Target, an acyl carrier protein from Streptomyces: MTAYDTLKKIFVDDLKVPDDLIAPDATLKDIEFDSLALVELTVILERDLGVEIHEDELKELATLGDMARLVDERVAQAHA

Starting binder, a 123-residue nanobody (VHH): DVQLVESGGGLVQPGGSLRLSCAASGFTSDNYVLSWFRQAPGKEREFIGAIYRRVGLIYYADSEKGRFTISRDNSKNTLYLQMNSLRPEDTAVYYCAARILTGRRSRETPIYWGQGTLVTVSS

Numbering runs sequentially along each chain, not by an antibody scheme. The site is mostly helical: the target's Leu49 and Val75 form a hydrophobic patch, bordered by its N-terminus, Arg47, Asp48, Asp72 and His79. The nanobody covers it mainly with CDR2. All structures and outcomes here come from computation, not from measurement.

Each mutant is built on the incumbent, the best design so far, and compared with it. Substitutions are always in the binder.

## Tyr52Leu, Leu57His, Gly103Arg

In CDR2, Tyr52 and Leu57 both rest on target Leu49 and Val75, with Tyr52 also hydrogen bonding to target His79. Gly103, in CDR3, grazes target Glu46 and Arg47. The mutant ranks far worse and has no reliable pose. Disrupted cover of the hydrophobic patch is a plausible cause, though the three effects cannot be separated.

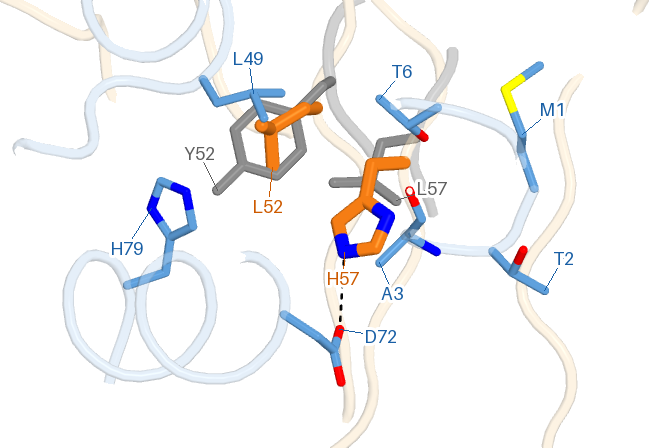
Leu57His and Tyr52Leu near target Leu49 and His79, with old side chains gray, new ones orange and target residues blue. Each close-up shows one of several predicted models, with close polar atoms joined by dashes; the description keeps to bonds found in a majority of the models.

## Gly56Leu

Gly56 in CDR2 lightly brushes target Met1. Predicted binding is reduced, and the binder's placement becomes uncertain. The loop may need glycine's small size or backbone freedom.

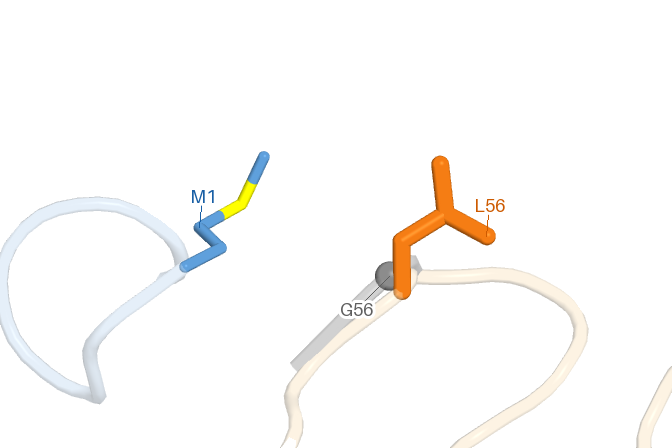
Gly56Leu beside target Met1.

## Leu57Thr

Leu57 lies against target Thr2, Leu49 and Val75. This substitution alone brings a large predicted loss, with no dependable pose. Threonine is shorter and more polar, so it probably leaves the patch poorly covered.

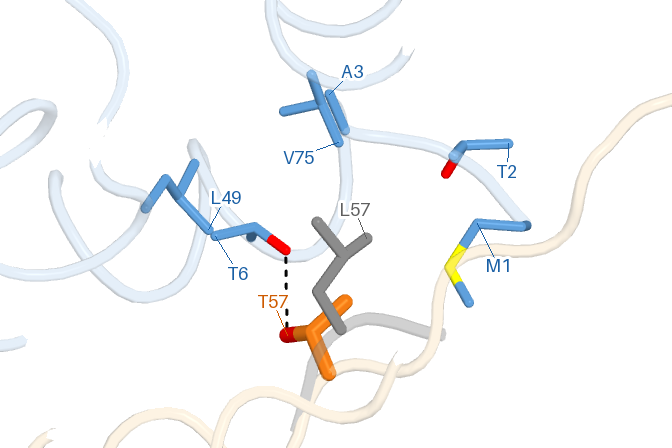
Leu57Thr with target Thr2, Leu49 and Val75.

## Val55Trp, Leu57Arg, Gly103Lys

Val55 in CDR2 contacts target Thr6 and Asp48, Leu57 covers the patch, and Gly103 sits at the rim. Computed binding goes down sharply, and no convincing complex emerges. A charge on the patch or crowding by tryptophan could each contribute.

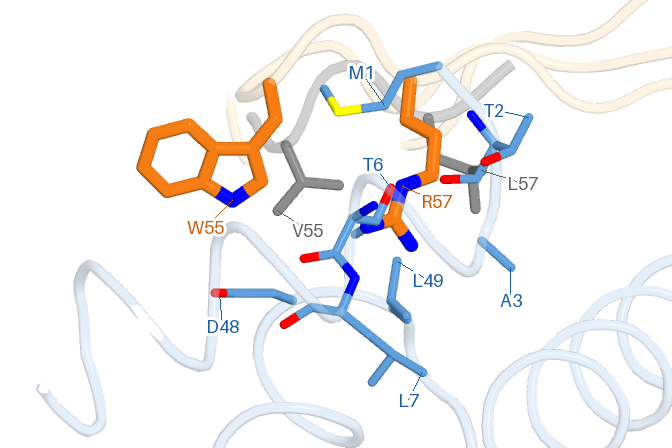
Leu57Arg and Val55Trp, overlaid on the earlier pose, near target Thr6, Asp48 and Leu49.

## Ala50Gly

Ala50, at the start of CDR2, only just reaches target His79. The mutant ranks worse and cannot be placed with confidence. So slight a contact hardly explains this; perhaps the methyl group helps support the loop.

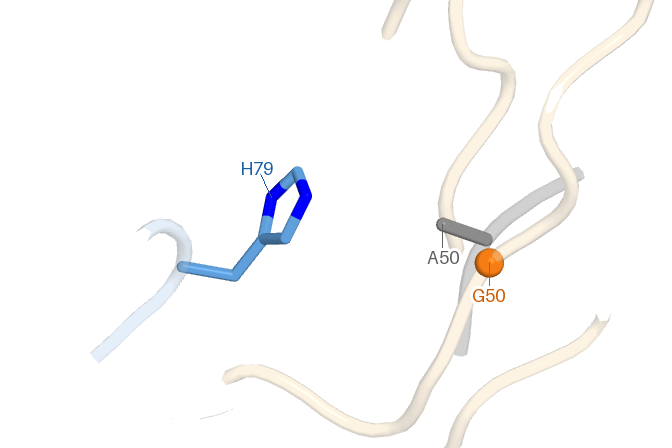
Ala50Gly beside target His79.

## Ser106Ile

Ser106 in CDR3 skims target Gly50. Predicted binding is essentially unchanged, so serine stays. Ile106 forms a backbone hydrogen bond with target Gly50 and leans on target Ala78, while binder Arg105 gains a salt bridge to target Glu52. Extra contacts in a model need not add up to a better design.

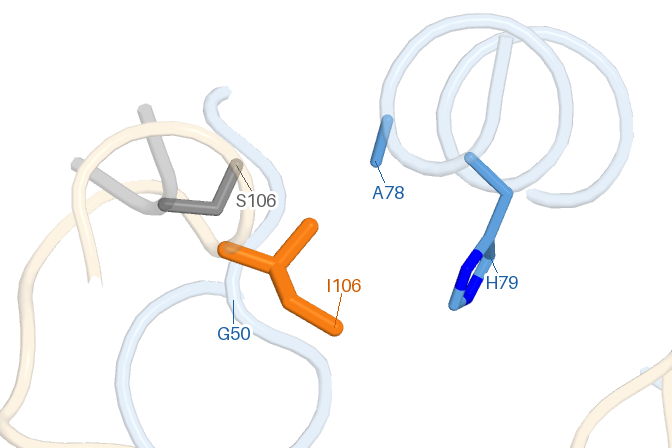
Ser106Ile with target Gly50, Ala78 and His79.

## Ala50His, Arg54Asn, Leu57Lys

Ala50 is near target His79, and Leu57 is on the patch. Arg54 in CDR2 forms a salt bridge with target Asp48 but lies close to the like charge of target Arg47. The combination is predicted to diminish binding greatly, leaving no trustworthy pose. Lysine on the patch is a likely cause, though removing the salt bridge or enlarging position 50 may also matter.

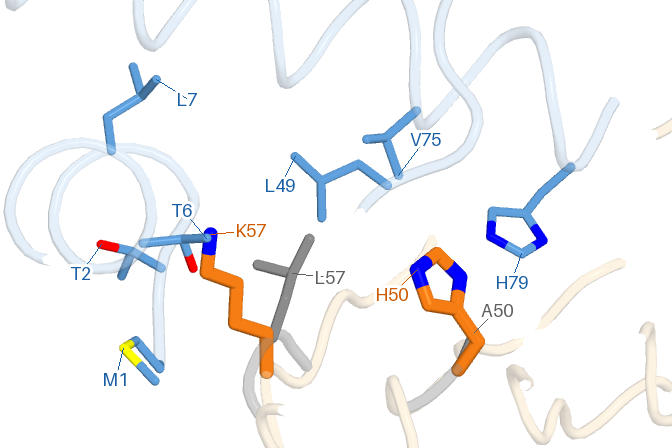
Leu57Lys and Ala50His, overlaid on the earlier pose, near target Leu49, Val75 and His79.

## Leu57Tyr

Leu57 touches target Thr2, Leu49 and Val75. With tyrosine, predicted binding is improved, and this mutant becomes the incumbent. Tyr57 keeps those contacts, extends to target Ala3 and Thr6, and hydrogen bonds to target Asp72. Binder Gly56 also gains a backbone hydrogen bond with target Met1. The ring apparently preserves the hydrophobic cover while carrying a hydroxyl out to the polar edge.

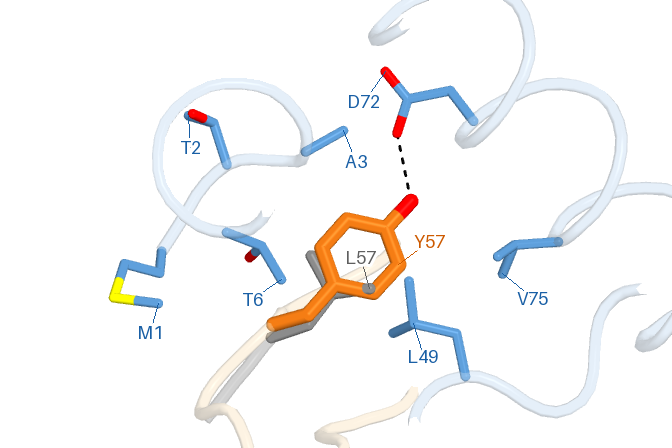
Leu57Tyr among target Ala3, Thr6, Leu49, Asp72 and Val75.

## Tyr59Arg

Tyr59 in CDR2 lies along target Val75, Ala76 and His79. Computed binding goes down. Arg59 makes a salt bridge with target Asp72 and bonds to its backbone, but no longer rests against target His79. The new charge pair seemingly cannot repay the lost aromatic packing.

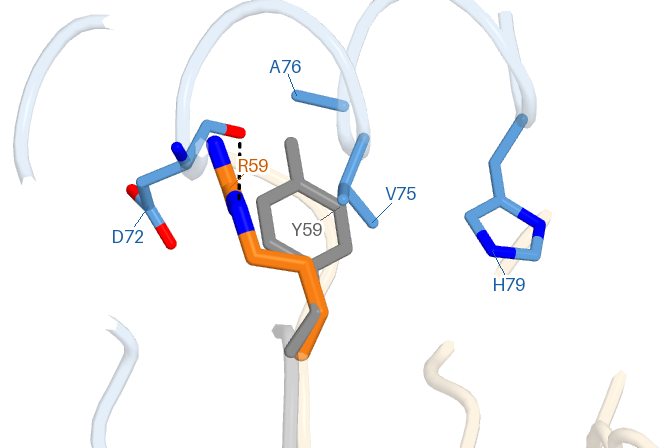
Tyr59Arg with target Asp72, Val75, Ala76 and His79.

## Val55Asn

Val55 is tucked against target Thr6 and Asp48. The result is a large predicted loss, with the pose left unresolved. Although both partners are polar, valine probably fits against their carbon atoms, where an amide would shed water without finding good hydrogen bonds.

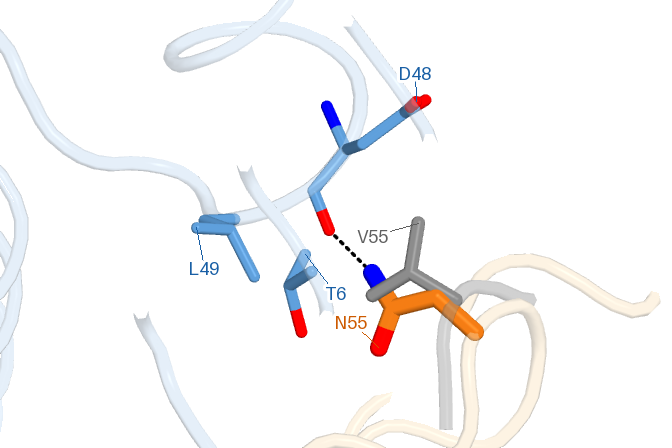
Val55Asn near target Thr6, Asp48 and Leu49.

## Tyr52Phe, Tyr57Phe, Gly103Ser

Tyr52 and Tyr57 hydrogen bond to target His79 and Asp72, respectively, while Gly103 is marginal. This mutant ranks worse. Both rings stay on the patch, but their hydrogen bonds disappear, as does the one from Gly56 to target Met1. Ser103 merely grazes target Glu46. The missing hydroxyls are the likeliest explanation, though neither is tested alone.

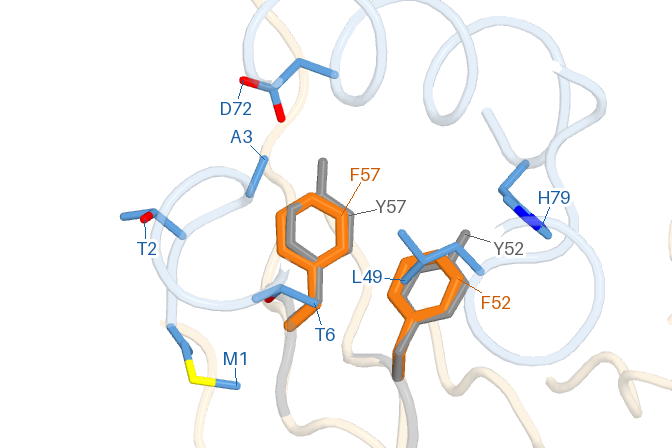
Tyr57Phe and Tyr52Phe with target Leu49, Asp72 and His79.

## Gly103Asn

Gly103 makes only glancing contact with target Glu46 and Arg47. The mutant ranks about the same, and glycine is kept. Asn103 finds no lasting partner on the target, suggesting that this position contributes little.

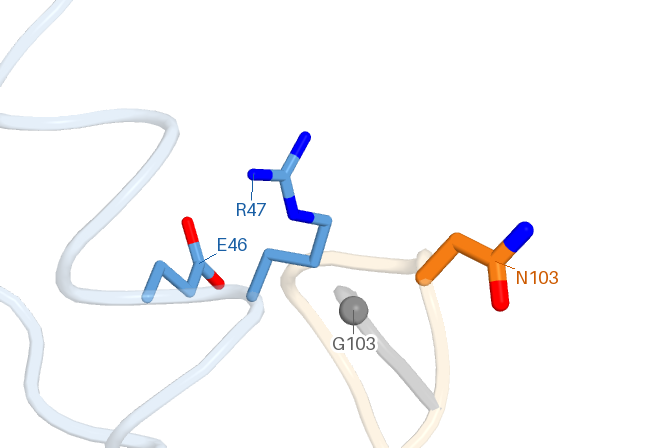
Gly103Asn near target Glu46 and Arg47.

## Gly56Ile

In the incumbent, Gly56 shares a backbone hydrogen bond with target Met1. Predicted binding is greatly reduced. Ile56 instead presses against that methionine and makes a backbone hydrogen bond to target Thr6. Target His79 loses binder Tyr59 and picks up binder Val33 and Ala50. Together with the leucine result, this suggests that bulk here unseats CDR2.

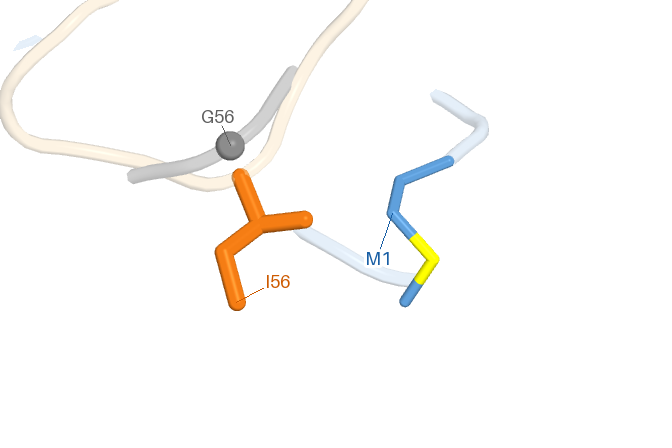
Gly56Ile beside target Met1.

## Arg99Glu

Arg99 in CDR3 has no persistent contact with the target. Reversing its charge is predicted to boost binding, and Glu99 joins Tyr57 in the incumbent. Glutamate has no steady partner either, so contacts do not explain the gain. An effect on loop shape or overall charge is possible.

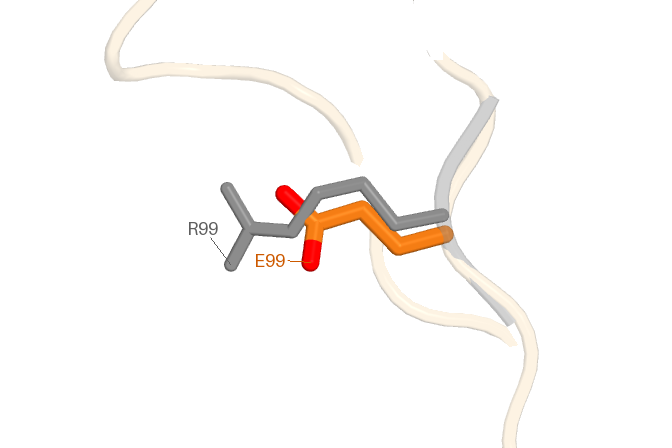
Arg99Glu, with no target residue close enough to draw.

## Tyr52Phe, Val55Tyr, Tyr59His

Tyr52 and Tyr59 both engage target Val75 and His79, and Val55 meets target Thr6 and Asp48. The mutant ranks far worse. Tyr55 reaches target Lys9 and Ile10 and hydrogen bonds to target Asp14 and Asp48, while His59 bonds to target Asp72. However, target His79 loses its bond to position 52 and its packing with position 59, and Tyr57 comes off target Leu49. The design seems to trade central contacts for peripheral ones.

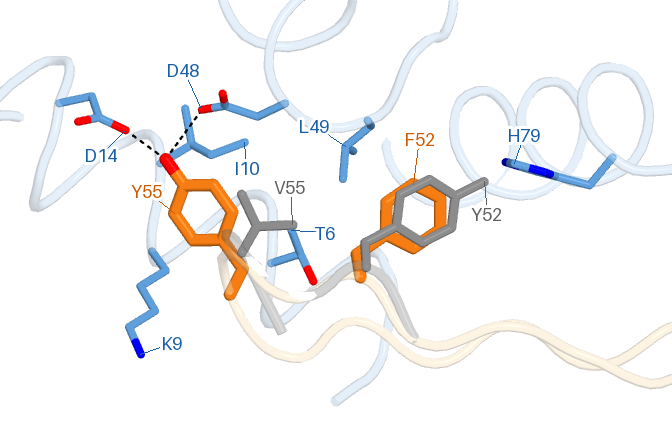
Val55Tyr and Tyr52Phe with target Lys9, Ile10, Asp14, Asp48 and His79.

## Tyr52Lys, Val55His, Tyr57Ala

Both tyrosines cover target Leu49 and Val75, with Val55 alongside on target Thr6 and Asp48. Computed binding goes down steeply, and no pose is credible. Replacing the two rings with a charge and a methyl group probably dismantles the hydrophobic centre.

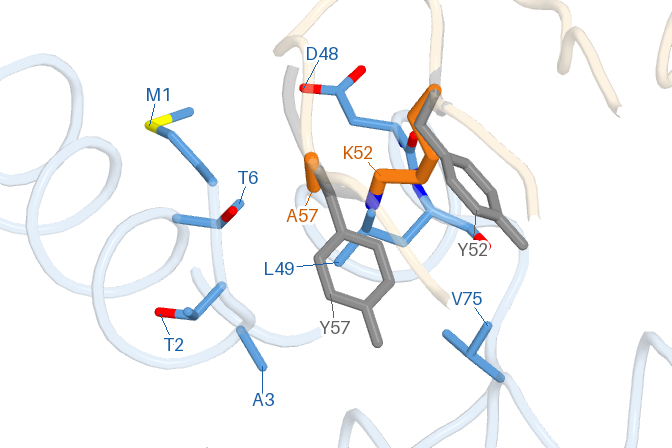
Tyr52Lys and Tyr57Ala, overlaid on the earlier pose, near target Leu49 and Val75.

## Ile100Val, Glu108Tyr, Ile111Asp

None of these three CDR3 residues holds a steady target contact in the incumbent. The mutant ranks better, and all three substitutions are kept. Tyr108 lies against target His79 and forms a backbone hydrogen bond with target Ala78, while binder Arg105 gains a bond to the backbone of target Leu49. Val100 and Asp111 still lack stable target contacts. Tyr108 offers the most visible explanation, but the other two may help by reshaping the loop.

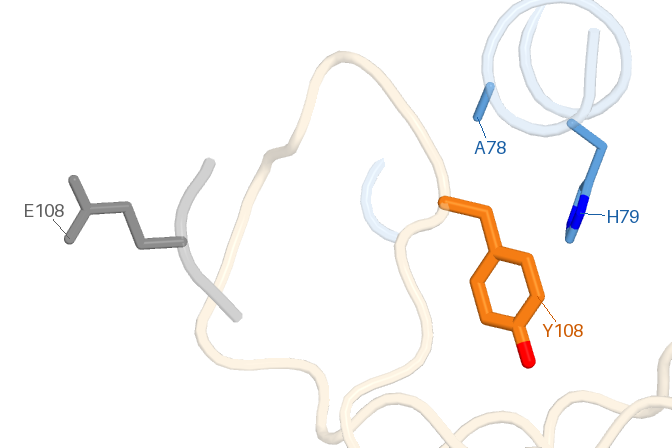
Glu108Tyr near target Ala78 and His79, with the old binder overlaid on the new pose.

## What the predictions favor

The best design carries Leu57Tyr, Arg99Glu, Ile100Val, Glu108Tyr and Ile111Asp. It ranks far better than the start, and its interface is modelled with confidence.

Final sequence: DVQLVESGGGLVQPGGSLRLSCAASGFTSDNYVLSWFRQAPGKEREFIGAIYRRVGYIYYADSEKGRFTISRDNSKNTLYLQMNSLRPEDTAVYYCAAEVLTGRRSRYTPDYWGQGTLVTVSS

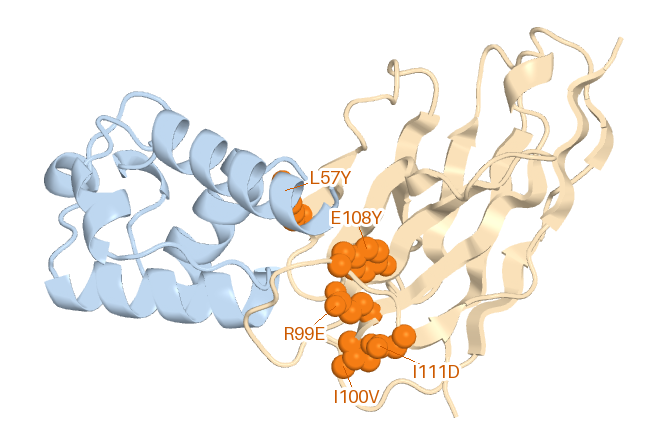
The whole final complex, with the target pale blue, the binder pale orange and side chains that differ from the start as orange spheres.

The predictions favor aromatic cover of target Leu49, Val75 and His79. Tyrosine suits binder positions 52 and 57, pairing a ring on the patch with a hydrogen bond to target His79 or Asp72, and Tyr59 extends that cover. Around them, the preferred binder residues are small: Ala50, Val55 and Gly56, with the backbones of Gly56 and Ile58 holding target Met1.

CDR3 supplies a second set of contacts, including Tyr108 on target His79, a salt bridge from Arg104 to target Glu52, and hydrogen bonds from Arg105 and Arg107 to the target backbone. Glutamate is favored over arginine at binder position 99, for reasons the contacts do not reveal.

In the binder, the predictions argue against short polar or positively charged side chains at 57, bulk at 56, and asparagine at 55. Large rings at 55 are also suspect, although they appear only in combinations. Above all, avoid adding salt bridges or rim contacts at the expense of the central aromatic packing.